# Recognizing a helical face of a VRR-NUC domain containing protein

The site on this VRR-NUC domain containing protein posed a familiar chemical problem: how to cover exposed hydrophobic side chains while accommodating the charged and polar groups among them. It was built mainly from helices, with aromatic rings, methionines and lysines sharing one surface.

Target sequence: MTLTIKKSFGKVASESMEQIMFVTWMRKTHPSFRIFHIPNGGTRDIRTAARLKTEGVSAGVPDLFIPALALWIEMKRANGGVVSPEQESWIEYLRGYGYVVDVCNGCNRAIEAVQKRMLDVAQEEV

The starting design was a 63-residue minibinder that met this surface with two helices joined by a loop.

Starting sequence: SKKALMAFYLDFKKEAKKAFLKFLKELAGEEVTEEDIKEEIKEFDKAAPDFLKNQLAQFKAAQ

Folding the sequences together gives this model.
């Protein structure tokens, strides 16, 4: 048995698991709200990374966007994660243009962020 | 009701686990099965209880 395959899923699975749970929840609970992922990492080789960067991939863009709520979500593992300088720069930029950006340690924090945004948006329409 | 919330939870868990397994197959190959990733699935199951609590609170707020 190689521990490498099973162990290699650990860190990737932790953050991706939270994101997949949240996206699944959104699709089941709020199917009329579109949500999409900004894939901004995880390259296997330097040529692919260079090509994607030339095509517009940008380090630090938050993971998910929900247009109807003007809400960006940066997903982190439930037990912590570091906001990089690139991520902080993007968060500050987006907030400056009126977007809400939440850094969420786990799916449950992201669910709470959607819940709050839905209430705030409903009050703004009055 | 708790019965309706549990039914929703079970359906959500089924769909999310299916999506997670698909993600892992894309990473490591189509031959990956639930038995190969049982510890990851177990971690997924641990995370879900807080989700149910939040969903119940959302149902109460909507009334």
């Amino acid at each position: 048995m190689t521990l490498t395959i099973k162990k290699s899923f650990g860190k990737v699975a932790s953050e991706s698991m939270e994101q997949i749970m949240f996206v699944t929840w959104m699709r089941k609970t709020h199917p009329s709200f579109r949500i999409f992922h900004i894939p901004n990492g995880g390259t296997r080789d330097i040529r692919t990374a260079a090509r994607l960067k030339t095509e517009g991939v940008s380090a630090g863009v938050p993971d998910l966007f929900i247009p109807a709520l003007a809400l960006w979500i940066e997903m982190k593992r439930a037990n912590g994660g570091v906001v990089s300088p690139e991520q902080e720069s993007w968060i500050e930029y987006l907030r400056g243009y009126g977007y809400v950006v939440d850094v969420c340690n786990g799916c449950n924090r992201a669910i709470e962020a959607v819940q709050k945004r839905m209430l705030d948006v409903a009050q703004e329409e009055v | 009701s708790k019965k309706a919330l549990m039914a929703f939870y079970l359906d959500f868990k089924k769909e999310a686990k299916k999506a997670f397994l698909k993600f892992l197959k894309e990473l490591a190959g189509e031959e990956v099965t639930e038995e190969d990733i049982k510890e990851e699935i177990k971690e997924f199951d641990k995370a879900a209880p807080d989700f149910l609590k939040n969903q119940l609170a959302q149902f109460k707020a909507a009334q």

All structures and outcomes here were computed, and none was tested by experiment. Each mutant was made from the best design so far, called the baseline, and compared with it. Substitutions always refer to the binder.

## The face around target M21 and T24

The first mutant combined D36E and F44W in helix 2, and the predicted effect was negative. Binder D36 had only grazed target K6, whereas F44 had rested on target M17 and M21. The mutant had no reliable docking geometry. Tryptophan may have been too bulky for the methionine surface, but its effect could not be separated from that of the longer acid.

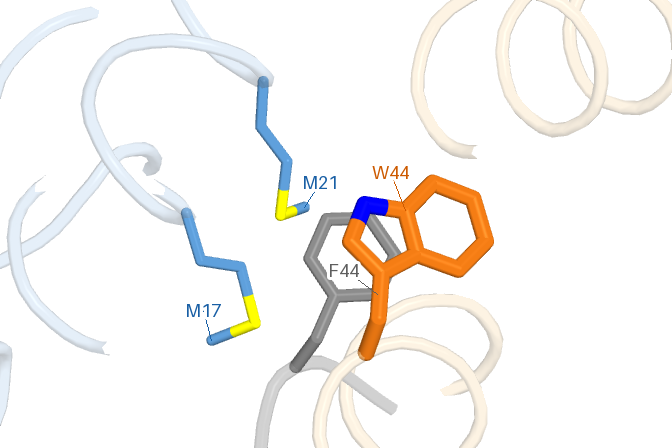
F44W beside target M17 and M21, with the old side chain in gray, the new one in orange and target residues in blue. Throughout, dashed lines are the polar contacts of just the one model drawn; the text goes by what most predictions agree on, which may be fewer bonds.

A16G, in helix 1, was expected to hurt greatly. The alanine methyl had touched target T24, and without it no dependable pose emerged. Glycine removes nonpolar surface and makes a helix more flexible, and either could have contributed.

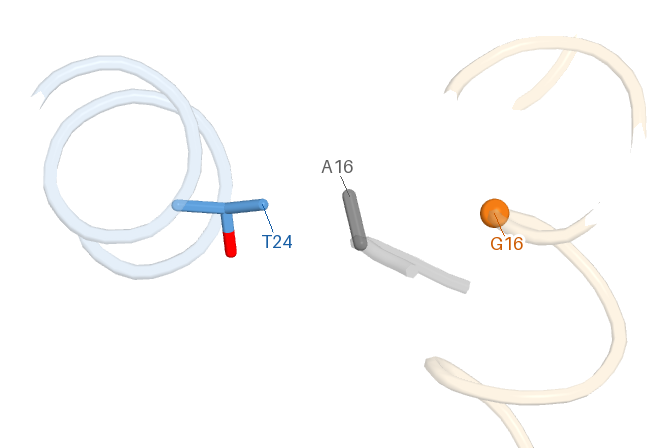
A16G near target T24, with the mutant laid onto the earlier pose.

## The periphery and the connecting loop

For K60R, near the end of helix 2, the predicted effect was positive. Neither lysine nor arginine made a lasting contact with the target. Elsewhere, binder F8 gained contact with target W25, E15 with T24 and L24 with A13, while binder A28 left target F9. Any benefit was presumably indirect, and this mutant became the baseline.

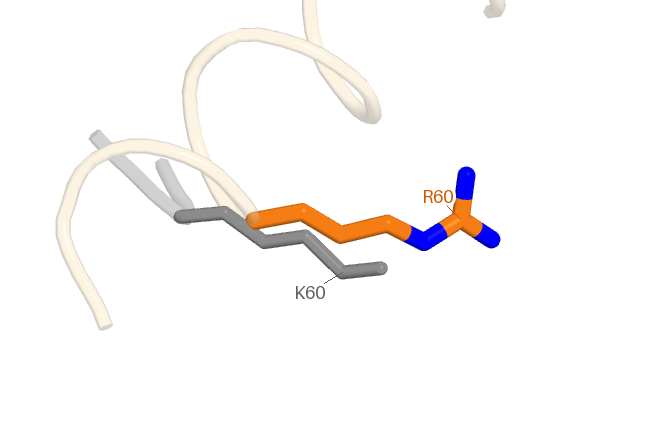
K60R, with the old binder laid onto the new pose and no target residue close enough to be drawn.

The loop substitution E31D was expected to hurt. Both acids lay against target I5, and binder D11 gained packing with target K28. Aspartate kept the charge on a shorter chain, but the contacts did not explain the decline.

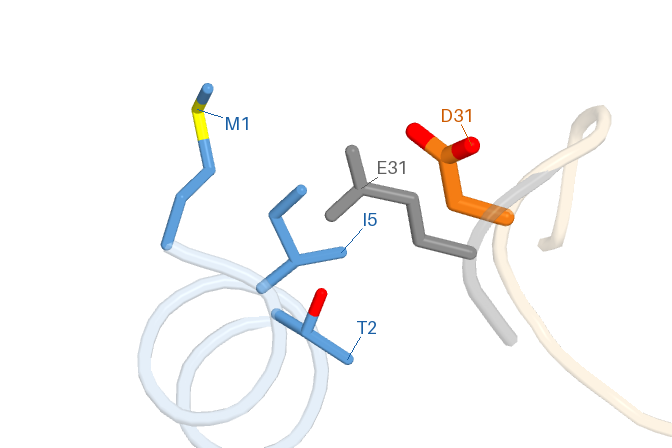
E31D beside target M1, T2 and I5.

## The surface from target M17 to K28

F8S in helix 1 had a negative predicted effect. The phenylalanine had covered target W25 and K28, whereas serine held no steady contact. Binder E15, L24 and V32 also lost contacts, although I37 and E43 gained some. A small hydroxyl-bearing side chain was probably a poor replacement for a ring against an indole and the hydrocarbon stem of a lysine.

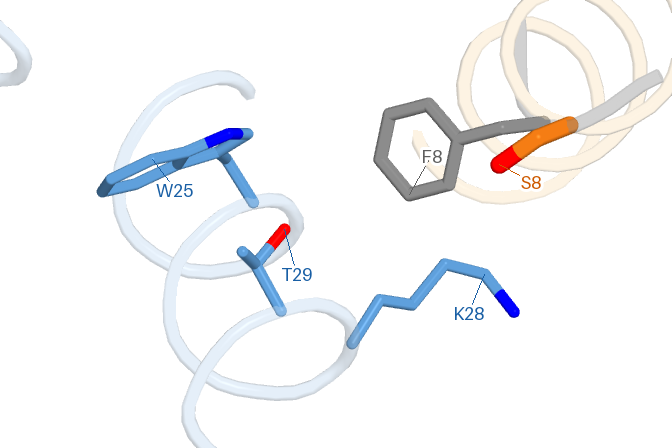
F8S near target W25, K28 and T29.

In helix 2, E43Y was expected to hurt considerably. Glutamate had just brushed target M17, and tyrosine packed against it. Although aromatic rings often pair well with methionine, the added contact brought no overall benefit and left the large loss unexplained.

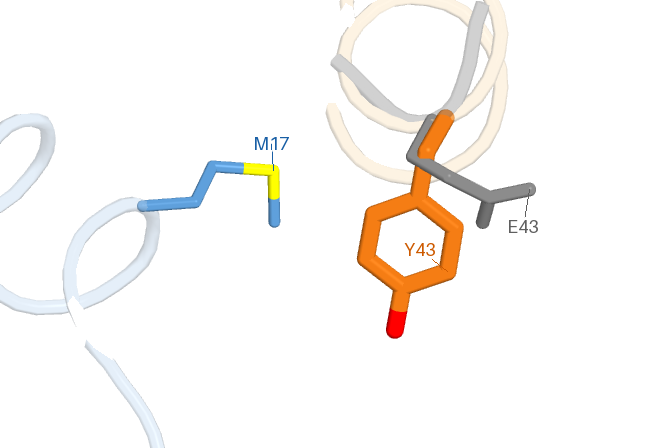
E43Y beside target M17.

Pairing F12M with F23Y in helix 1 gave a strongly negative predicted effect. Binder F12 had sat among target M21, T24, W25 and K28, and F23 against target S16 and I20. The mutant could not be placed with confidence. One substitution traded a rigid ring for a flexible chain and the other added a hydroxyl, so neither could be blamed alone.

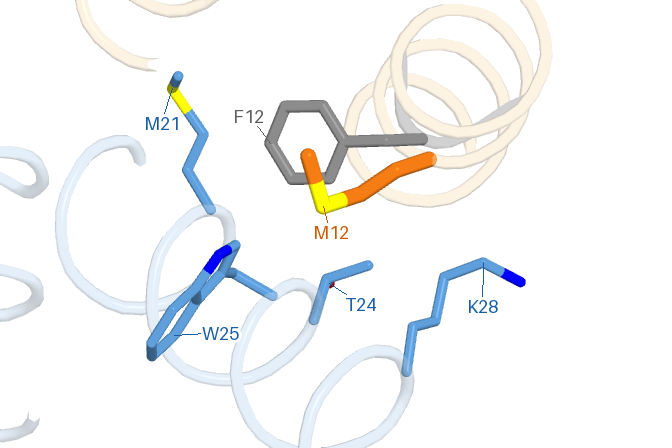
F12M among target M21, T24, W25 and K28.

F12Q by itself was also expected to do substantial harm. The packing on target M21, T24, W25 and K28 gave way to an uncertain pose. This isolated position 12 and suggested that its largely nonpolar surroundings favored a broad hydrophobic ring, which neither glutamine nor methionine supplied.

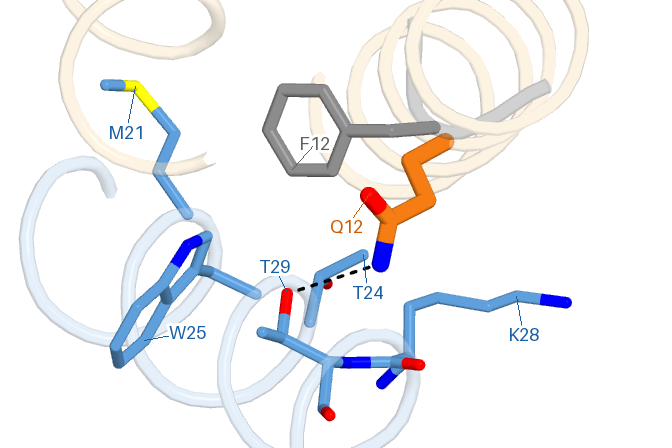
F12Q among target M21, T24, W25, K28 and T29.

## The flanks near target F9 and K28

E40D in helix 2 left the prediction essentially unchanged. Glutamate had packed on target A13, while the shorter aspartate only skimmed F9, G10 and A13. Binder E43 gained a hydrogen bond to target S14 and A28 returned to target F9, but L24, L27 and V32 lost contacts. These changes may have offset one another, and the baseline kept E40.

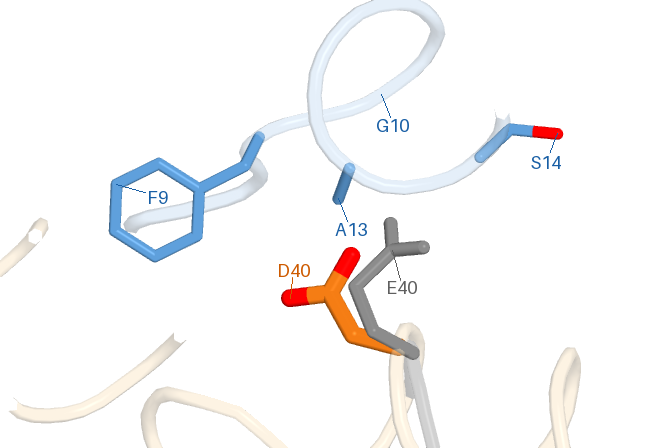
E40D near target F9, G10, A13 and S14.

The predicted effect of E15K, in helix 1, was severely negative. Glutamate had lain against target T24 and formed a salt bridge with K28, and the lysine mutant had no convincing pose. Reversing the charge probably turned an attraction into a repulsion.

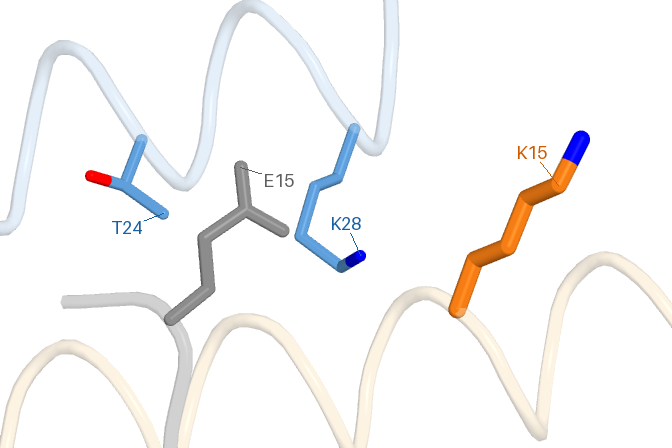
E15K near target T24 and K28, with the mutant laid onto the earlier pose.

Together, L27F in helix 1 and A47L in helix 2 were expected to hurt badly. Position 27 still met target F9 and V12, and position 47 still met target M17. The larger side chains thus found no new partners. Crowding was plausible, though it could not be assigned to either site.

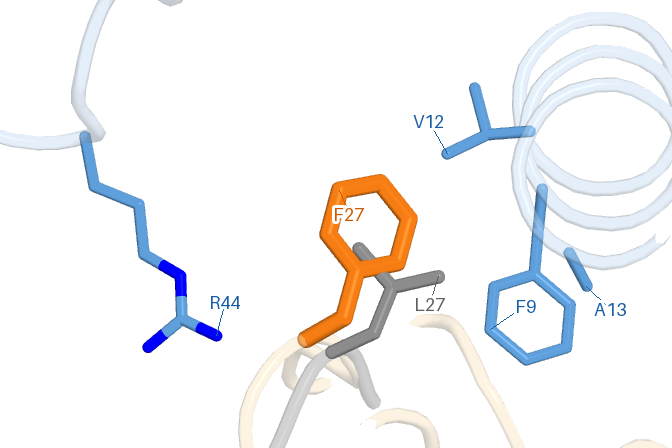
L27F with target F9, V12, A13 and R44.

## The region of target I20, M21 and N108

F51V in helix 2 was expected to help. Phenylalanine had reached target M21, W25, C107 and I111, whereas valine touched only C107, and binder D11 gained packing on target K28. The smaller residue may have let the helices settle more comfortably, although the contacts alone did not account for the gain. The baseline now carried K60R and F51V.

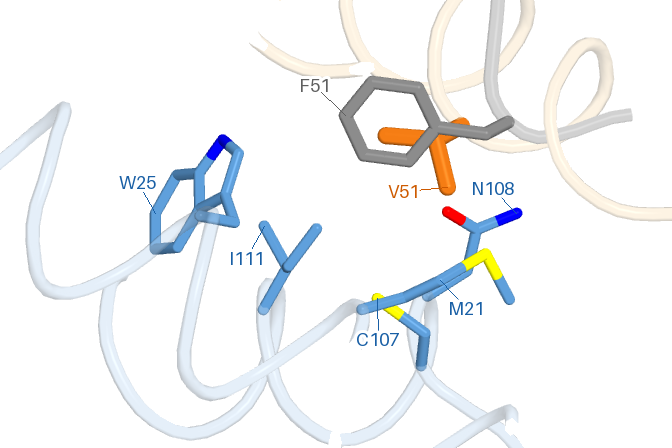
F51V near target M21, W25, C107, N108 and I111.

A16Y had a large negative predicted effect. Alanine had fitted against target M21 and T24, but tyrosine met I20 and M21 in a shifted pose. Binder E40 and D50 gained packing on target M17 and N108, respectively. However, binder E15 lost both target T24 and its salt bridge to K28, and L24 left target A13. Taken with A16G, this suggested a space suited to a methyl group, which glycine left empty and tyrosine overfilled.

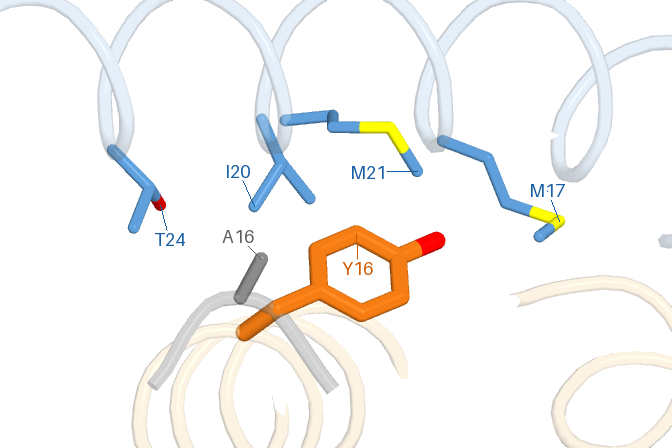
A16Y beside target M17, I20, M21 and T24.

With F23I in helix 1, the predicted effect was neutral. Isoleucine retained the contact with target I20 and gave up that with S16. The ring therefore seemed dispensable, but the substitution was not carried forward.

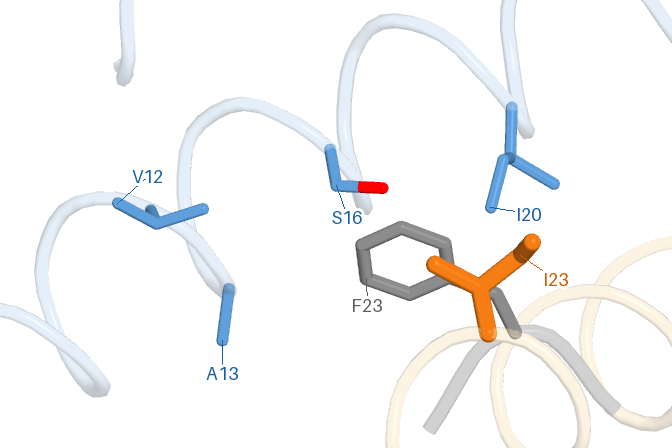
F23I near target V12, A13, S16 and I20.

The combination of F23E and D50S had a positive predicted effect. Glutamate also kept target I20 and lost S16, presumably packing through its methylene groups. In helix 2, serine preserved the backbone hydrogen bond from position 50 to target N108 and added another hydrogen bond to that residue. Binder D11 lost its packing on target K28. The new bond was an attractive explanation, but neither substitution was tested alone, and both entered the baseline.

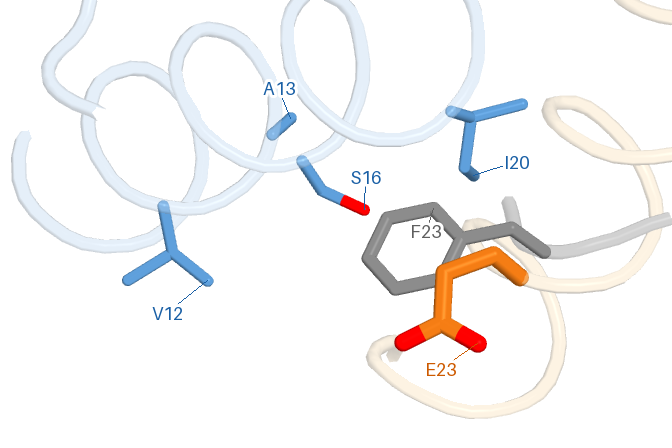
F23E near target V12, A13, S16 and I20.

A19L in helix 1 was expected to be very damaging. Alanine had made only glancing contact with target I20, and the leucine mutant lacked a trustworthy pose. What looked like spare room may have been too narrow for a branched side chain.

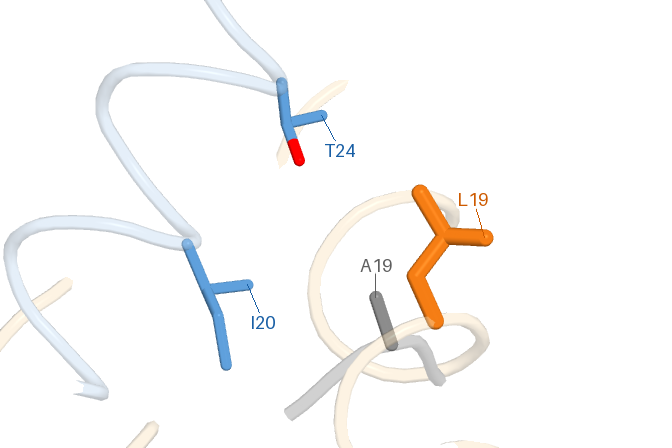
A19L near target I20 and T24.

## The lysines at target positions 6 and 28

For E15D in helix 1 with D36W in helix 2, the predicted effect was sharply negative. Binder E15 had packed on target T24 and K28 and formed a salt bridge with the latter, while D36 had packed on and formed a salt bridge with target K6. No well-defined pose remained. Aspartate may have fallen short of K28, and tryptophan removed the charge facing K6, but their separate costs were unknown.

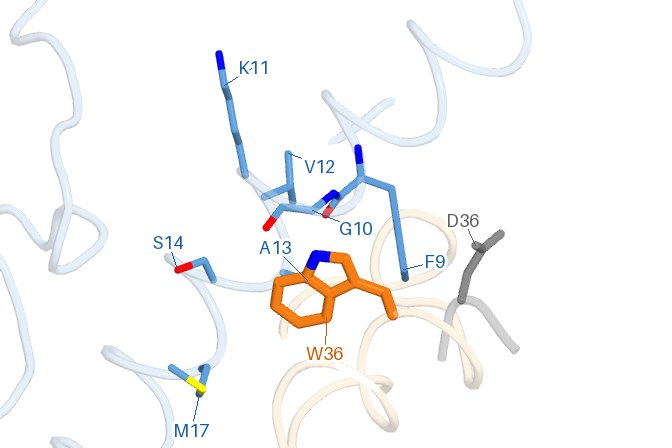
D36W with target F9 through S14 and M17, with the mutant laid onto the earlier pose.

## The whole interface

The best design carried F23E, D50S, F51V and K60R. It was predicted to be far better than the start, and its interface was modelled with confidence.

Final sequence: SKKALMAFYLDFKKEAKKAFLKELKELAGEEVTEEDIKEEIKEFDKAAPSVLKNQLAQFRAAQ

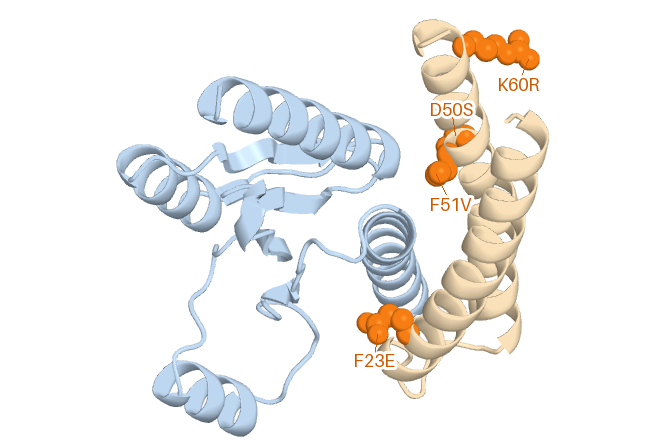
The final complex, with the target in pale blue, the binder in pale orange and the side chains that differ from the start as orange spheres.

The predictions favored aromatic rings at binder positions 8 and 12, covering the target surface around W25, and alanine at positions 16 and 19. Binder F20 and F44 covered target M17 and its neighbors, while L24, L27 and V32 gathered around target F9. Of these, F20, L24 and V32 were never varied, and F44 and L27 only alongside other substitutions.

Around this hydrophobic center, the favored design placed acids opposite the lysines, with binder D11 and E15 facing target K28 and D36 facing target K6. Binder S50, Q55 and Q58 formed hydrogen bonds to target N108, W25 and Q115, respectively. Position 23 needed no ring, valine was preferred to phenylalanine at 51, and arginine was preferred to lysine at 60 without any steady contact.

The predictions argued against polar replacements at positions 8 and 12, glycine at 16, bulk at 16, 19 or 43, a positive charge at 15 and a shorter acid at 31. Overall, they favored well-fitted side chains and complementary charges over simply adding hydrophobic surface.